# Nanobody substitutions against a Stappiaceae head-tail adaptor

A surface built from β-strands poses a mixed chemical problem: a binder must cover apolar side chains while compensating the polar groups that it takes out of water. The target here, a head-tail adaptor from Stappiaceae, presents such a surface to a nanobody. However plausible, all structures and binding effects below are computed rather than measured.

Target sequence: MRAGAYRTPVKLEQPVHTAAADGSASLVYLFAGDDFAQIKPLRQSETLRSGRLEGIATHQLRLRYRDDLAGGWRILSGQRTFRILSTAAADDRSREIICLAEEEGT

Starting nanobody: QVQLVESGGGLVQPGGSLRLSCAASGFTISSYKMIWVRQAPGKGPEWIAYIQGSEIRFRDDSTKGRFTISRDNAKNTLYLQMTSLKPEDTALYYCARLIKGPPPTWARGPGTQVTVSS

Predicted complex (target, then binder):
């Protein structure tokens, strides 16, 4: 692993829900930390949608391992926003986490 | 039993100032991450600032230069001092407590309306 692979500074935002008085849910994204990531565009891929509305992965983001990132979180890089679709440990030693994400507003 | 009640909103002209208050009961505000959130018409909720222990953070530099978050532990009250108000600050402002858990949630009050218009 190269020490410089995670060169892009990012901000992490966690989705936080509340139940409204009328039973509807509302969502706010809250700051959950700063980190550094390697951001790679994916090749044109087949849609992951198979009757589901989870989104289409556009990028892979790789970070040093942390145990809090999950689907639904956002990763911000400058004006760019990446919604995490899924996460996985990059190897069996859990030293890195790989996020598949959809860039929003493209 | 947990209750948050915001107050101090109103109609102000651009450039004006308001101090929002959030009276909390049923819990001790200094023990929790306390957050100001606003929601403008037709938009989703947007966090503005939080205080947790001695840590204060703003989402955007533009509000950081104009807004101040604080709390008074003796009165169990959270504050948002707003200055140099602009029309884009028009929103319903909520005080919120973060509730940890999988998944985390937030509890809020009914909000206080801030309207900035000439």
């Amino acid at each position: 692993m190269r020490a410089g692979a995670y060169r892009t500074p990012v901000k992490l935002e966690q989705p936080v829900h509340t139940a409204a008085a009328d039973g509807s849910a509302s969502l706010v994204y809250l700051f959950a930390g700063d980190d550094f990531a390697q951001i790679k565009p994916l090749r044109q891929s087949e849609t992951l949608r198979s009757g589901r509305l989870e989104g289409i992965a556009t990028h892979q983001l790789r970070l040093r391992y942390r145990d809090d990132l999950a689907g639904g979180w956002r990763i911000l890089s400058g004006q760019r926003t990446f919604r995490i679709l899924s996460t996985a440990a990059a190897d069996d030693r859990s030293r890195e986490i790989i996020c598949l994400a959809e860039e929003e507003g493209t | 039993q947990v209750q948050l009640v915001e107050s101090g909103g109103g109609l102000v002209q651009p450039g004006g100032s308001l101090r929002l208050s959030c009276a909390a009961s049923g819990f001790t505000i200094s023990s929790y991450k306390m957050i100001w959130v606003r929601q403008a018409p037709g938009k989703g909720p947007e966090w503005i600032a939080y205080i947790q222990g001695s840590e204060i953070r703003f989402r955007d530099d533009s509000t950081k230069g104009r807004f101040t978050i604080s709390r008074d532990n003796a009165k169990n009250t959270l504050y948002l001092q707003m200055t140099s108000l602009k029309p884009e600050d028009t929103a319903l402002y909520y005080c919120a407590r973060l509730i940890k858990g999988p998944p985390p949630t937030w509890a809020r009050g009914p909000g206080t309306q801030v309207t900035v218009s000439s």

Numbering is sequential along each chain and follows no antibody scheme. Residues belong to the nanobody unless marked as the target's. Each mutant is made from, and compared with, the best design so far, called the incumbent.

## CDR2 and the CDR3 loop

When Y50->F and R57->E are introduced into the starting design, predicted binding is weakened. Neither this CDR2 mutant nor its parent can be placed reliably on the target, so contacts offer no explanation.

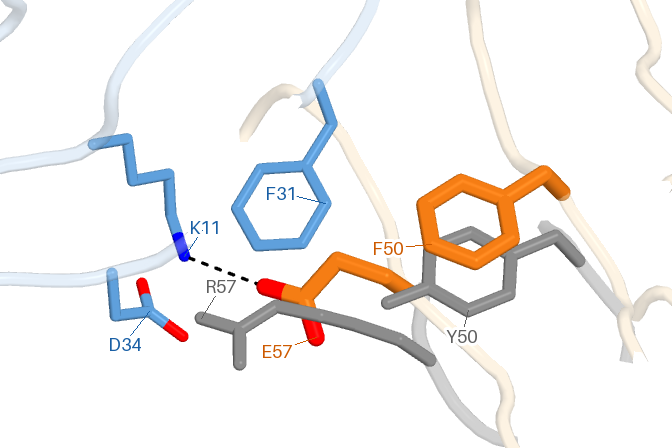
R57->E and Y50->F near target K11, F31 and D34, with old side chains in gray, new ones in orange and target residues in blue. Only one of the repeated predictions is pictured each time, with dashes for its possible hydrogen bonds; the text counts only contacts that most of the models share.

With P104->F and W106->L in CDR3, the mutant is predicted to outbind the starting design and becomes the incumbent. A defined complex emerges, in which F104 rests on target V16. L106 lies against target V16, T18, V28 and L30, and its backbone hydrogen-bonds to that of target H17 and A19. Leucine may let the two backbones approach more closely than tryptophan does.

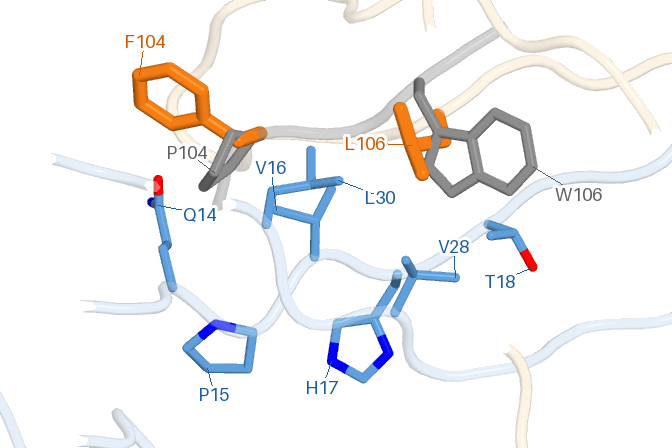
W106->L and P104->F beside target V16, H17, T18, V28 and L30.

Predicted binding with R57->N and L106->H worsens sharply, and no reliable complex remains. In the incumbent, R57 contacts target F31 and forms a salt bridge with target D34, despite the like charge of target K11 nearby. Asparagine cannot form that bridge, and polar histidine probably suits leucine's largely apolar patch poorly.

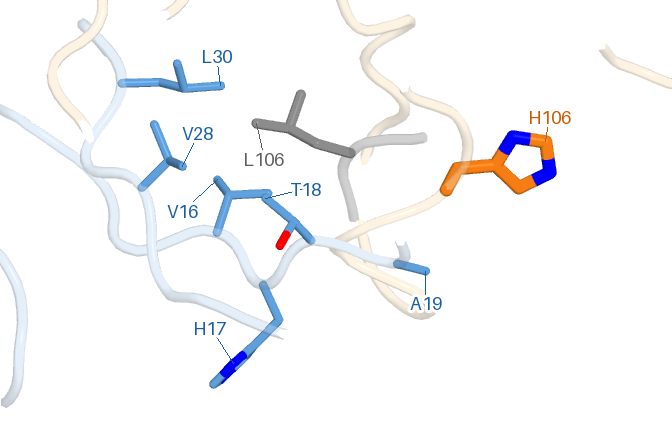
L106->H, superimposed on the earlier pose, with target V16, T18, A19, V28 and L30.

When R59->D and L106->H are introduced, modelled binding is greatly weakened, again without a dependable pose. R59 of CDR2 normally pairs with target E13 while lying near target R74. Aspartate could repel that glutamate, although the histidine shared with the previous mutant may be enough to explain both results.

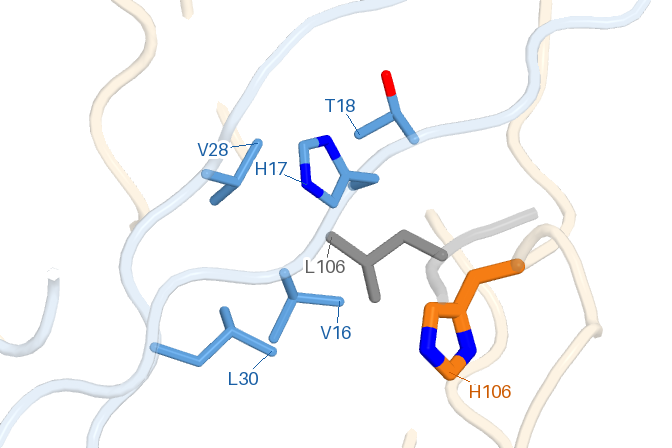
L106->H, overlaid on the earlier pose, among target V16, H17, T18, V28 and L30.

With Y50->M and R57->I in place, the binder is expected to fall far short of the incumbent, and its placement becomes uncertain. Both original side chains lie against target F31, so the pair plausibly disturbs the cover over this ring as well as removing the bridge to target D34.

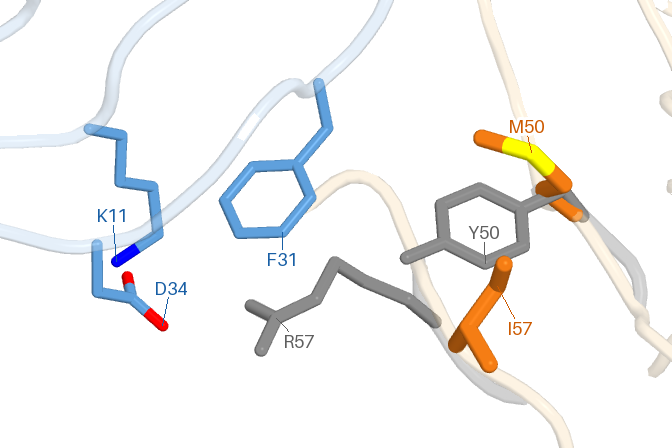
R57->I and Y50->M, set on the earlier pose, near target K11, F31 and D34.

## CDR3 and the target's alanine stretch

Computed binding with T105->Y and A107->Y improves, and both are carried forward. The small original residues only graze the target, whereas Y105 meets target H17 and Y107 covers target A20 and A21. Alanines leave a shallow surface that a flat ring may cover well. Framework R108 also gains target T18, although Y50 loses its packing on target F31 and R57 its bridge to target D34.

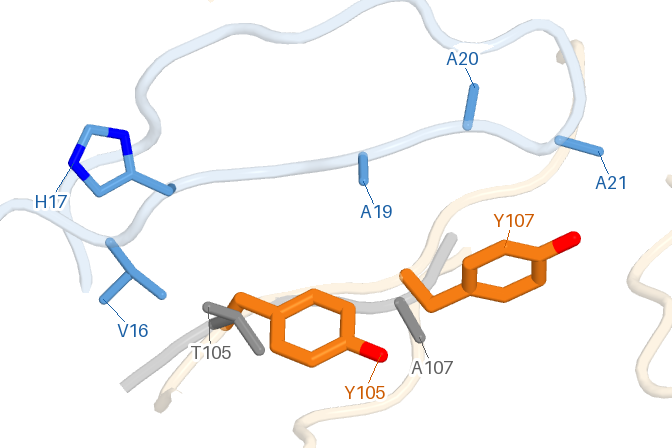
T105->Y and A107->Y along target V16, H17, A19, A20 and A21.

When F104->P and Y107->W are introduced, predicted binding is improved, giving a new incumbent. The restored proline only brushes target V16, where phenylalanine was seated, and Y105 loosens from target H17. W107, however, spans target A19 as well as A20 and A21. The broader ring may outweigh those losses, but the two substitutions are not tested apart.

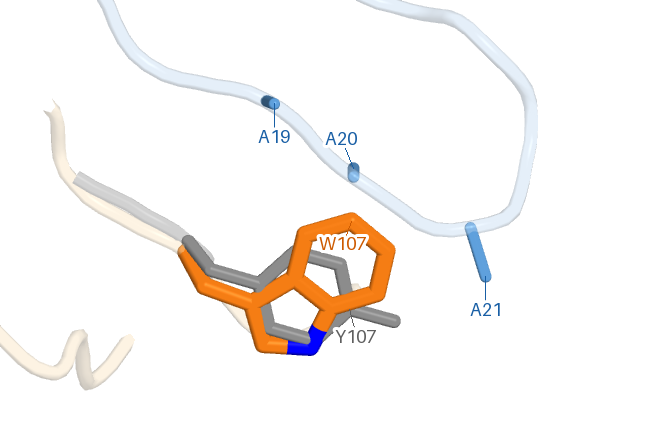
Y107->W beside target A19, A20 and A21.

## The strand face and its flanks

With I35->Y in CDR1 and Y50->I in CDR2, the binder is predicted to underperform the incumbent. Y35 turns a marginal contact with target L30 into packing, while position 50 still only skims target F31. Framework W47 loses its hydrogen bond to the backbone of target Y29, though the contacts do not clearly explain the decline.

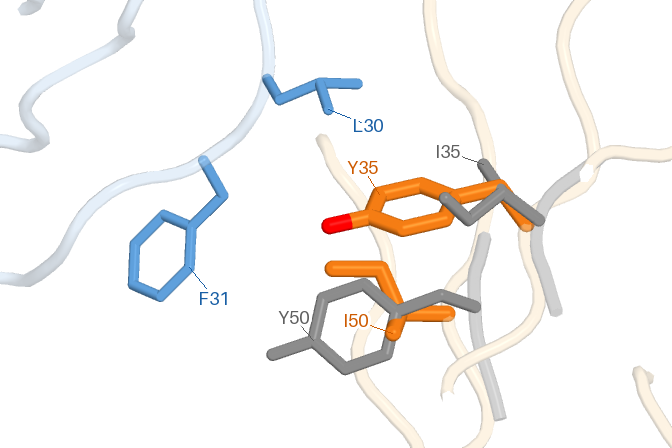
I35->Y and Y50->I near target L30 and F31.

Modelled binding with Y50->D and L106->F worsens greatly, despite several new contacts elsewhere. F106 keeps the backbone bonds but trades target V28 for V16. D50 grazes target L30, where tyrosine grazed target F31, and the bond from W47 to target Y29 is lost. A charge beside apolar residues, an ill-fitting ring, or both could be responsible.

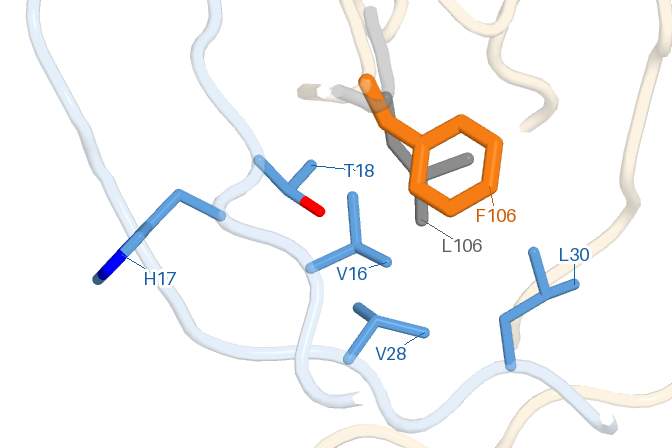
L106->F among target V16, H17, T18, V28 and L30.

When R57->F and R59->K are introduced, computed binding is severely weakened. F57 preserves contact with target F31, but K59 loses the salt bridge to target E13 while staying near the like-charged target R74. R108 also leaves target T18. Positive charge alone may not replace arginine's reach and geometry.

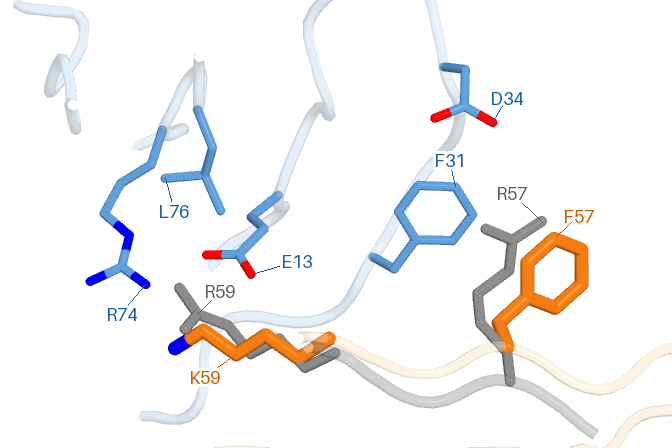
R59->K and R57->F with target E13, F31, D34 and R74.

With S31->D and W107->Y in place, the binder is expected to roughly match the incumbent, which is retained. Position 31 in CDR1 makes no consistent contact in either form. Of the target alanines under tryptophan, Y107 keeps only A21, which suggests that covering them all is not essential.

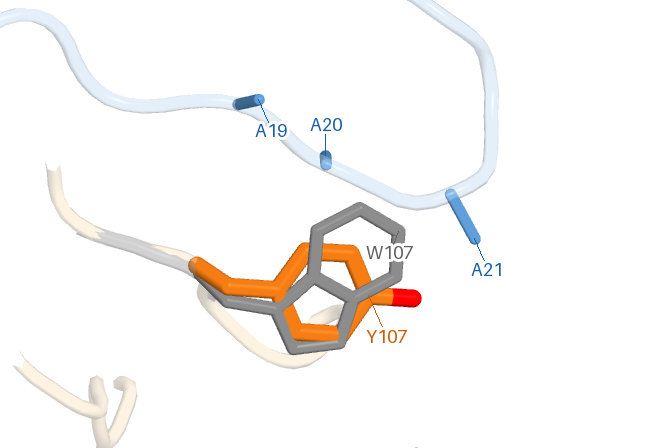
W107->Y beside target A19, A20 and A21.

Predicted binding with L106->Y and W107->F worsens steeply, leaving no trustworthy pose. Both the leucine on target T18, V28 and L30 and the tryptophan on the target alanines are replaced. Because a smaller ring at 107 seems tolerable in the previous mutant, the bulky tyrosine at 106 is the likelier cause.

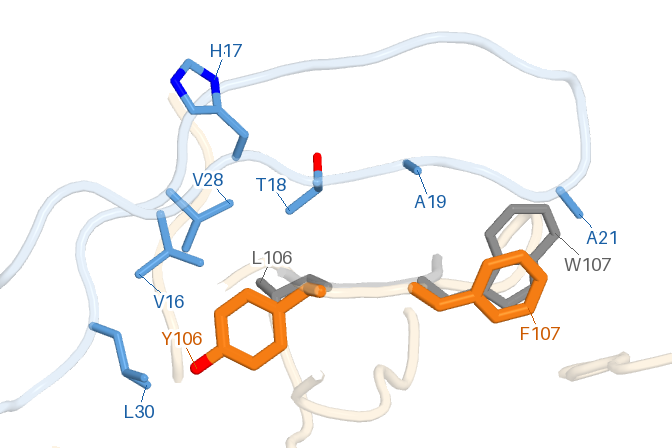
L106->Y and W107->F with target V16, T18, A19, A21, V28 and L30.

When L106->S and W107->L are introduced, modelled binding is much weaker and the complex is again ill defined. Serine is probably too small and polar to fill leucine's place, and leucine at 107 offers the target alanines no flat face.

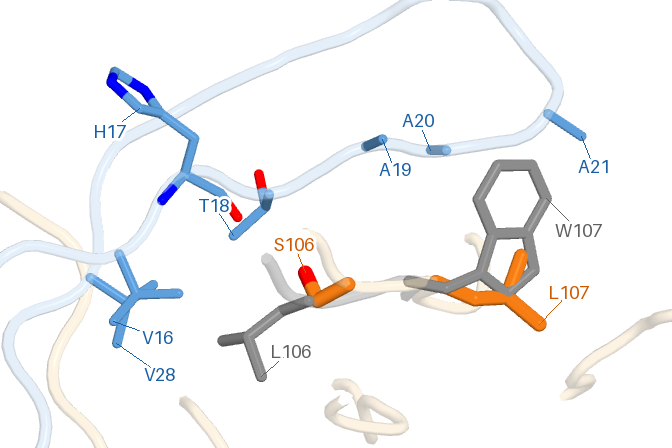
L106->S and W107->L, superimposed on the earlier pose, with target V16 through A21 and V28.

With R59->Y and W107->H in place, the binder is predicted to trail the incumbent. Neither new residue holds a lasting contact, so the bridge to target E13 and the cover over the target alanines both disappear. The nanobody shifts, giving framework P45 and W47 new contacts, while R57 leaves target F31 and L106 loses target L30 and its backbone bond to target A19.

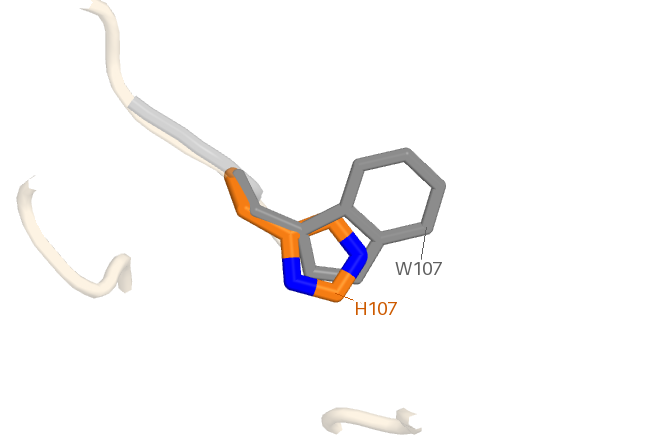
W107->H, with the old binder overlaid on the new pose and no target residue near enough to draw.

## CDR3 and the neighbouring loops

Computed binding with Y105->T and L106->M improves, and this mutant becomes the incumbent. Position 105 touches the target only lightly in either form. M106 keeps leucine's packing and backbone bonds and adds target V16, perhaps because an unbranched, flexible chain follows the surface more closely. P104 now rests on target Q14 and R108 hydrogen-bonds to target S24. The bond from W47 to target Y29 is lost, so it appears dispensable.

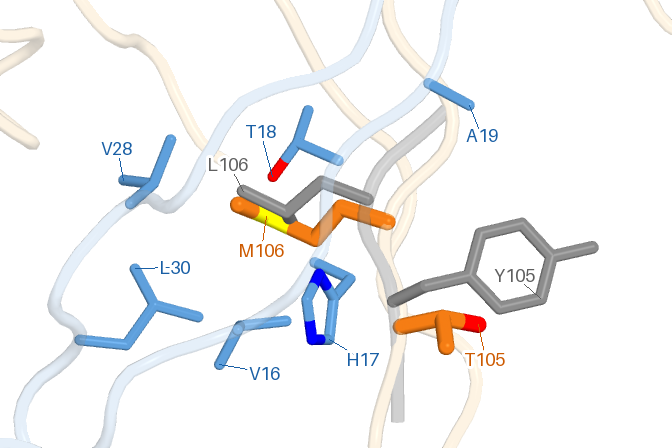
L106->M and Y105->T with target V16, H17, T18, A19, V28 and L30.

When Y32->H and L98->P are introduced, predicted binding is weakened. Position 32 in CDR1 has no stable contact before or after, and P98 forfeits only faint contacts with target V16 and L30. P103, P104 and T105 even gain contacts with target H17. These changes do not account for the result, although proline might strain the base of CDR3.

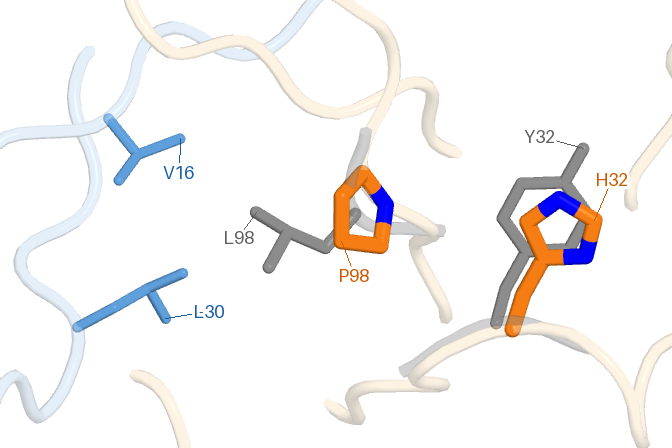
L98->P and Y32->H with target V16 and L30.

With R57->I and W107->D in place, the binder is expected to underperform the incumbent by a wide margin. I57 still meets target F31 but lacks the bridge to target D34, which R57 forms again in this incumbent. D107 disengages from the target alanines, and R108 loses its backbone bond to target A19. Framework V37 leaves target V28, and W47 exchanges its hydrogen bond to target E13 for one to target Y29. Losses on both sides of the interface probably add up.

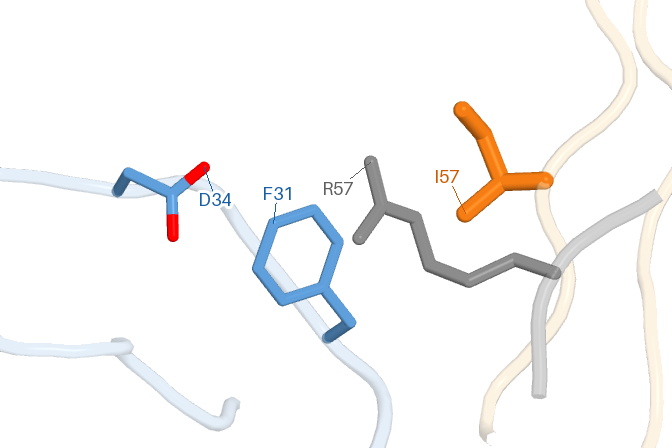
R57->I near target F31 and D34.

## The whole interface

The best design overall is the mutant made by Y105->T and L106->M. It differs from the start only by W106->M and A107->W, yet is predicted to bind far better, with moderate confidence in the modelled interface.

Its sequence is: QVQLVESGGGLVQPGGSLRLSCAASGFTISSYKMIWVRQAPGKGPEWIAYIQGSEIRFRDDSTKGRFTISRDNAKNTLYLQMTSLKPEDTALYYCARLIKGPPPTMWRGPGTQVTVSS

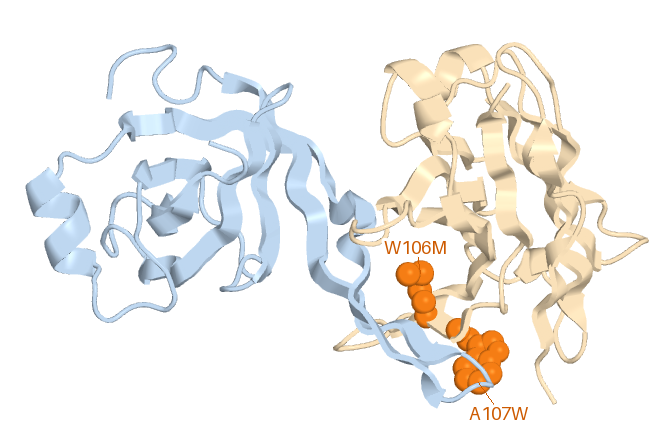
The final complex, with the target in pale blue, the binder in pale orange and side chains that differ from the start as orange spheres.

Because substitutions come in pairs, the preference at any single position is an inference. The predictions favor a CDR3 that pairs its backbone with target H17 and A19 and sets a non-aromatic hydrophobic residue at 106, methionine or leucine, against target V16, T18, V28 and L30. At 107 they favor a broad ring over the target alanines, with tyrosine apparently comparable to tryptophan. In CDR2 they favor R57 facing target F31 and D34, and R59 facing target E13. Framework V37, P45 and W47 cover target V28, L30 and F31, while P104 and R108 extend the contact on either side of 106 and 107.

The predictions disfavor mutants with a ring or serine at 106, histidine or aspartate at 107, or proline at 98, as well as every tested mutant that replaces Y50, R57 or R59.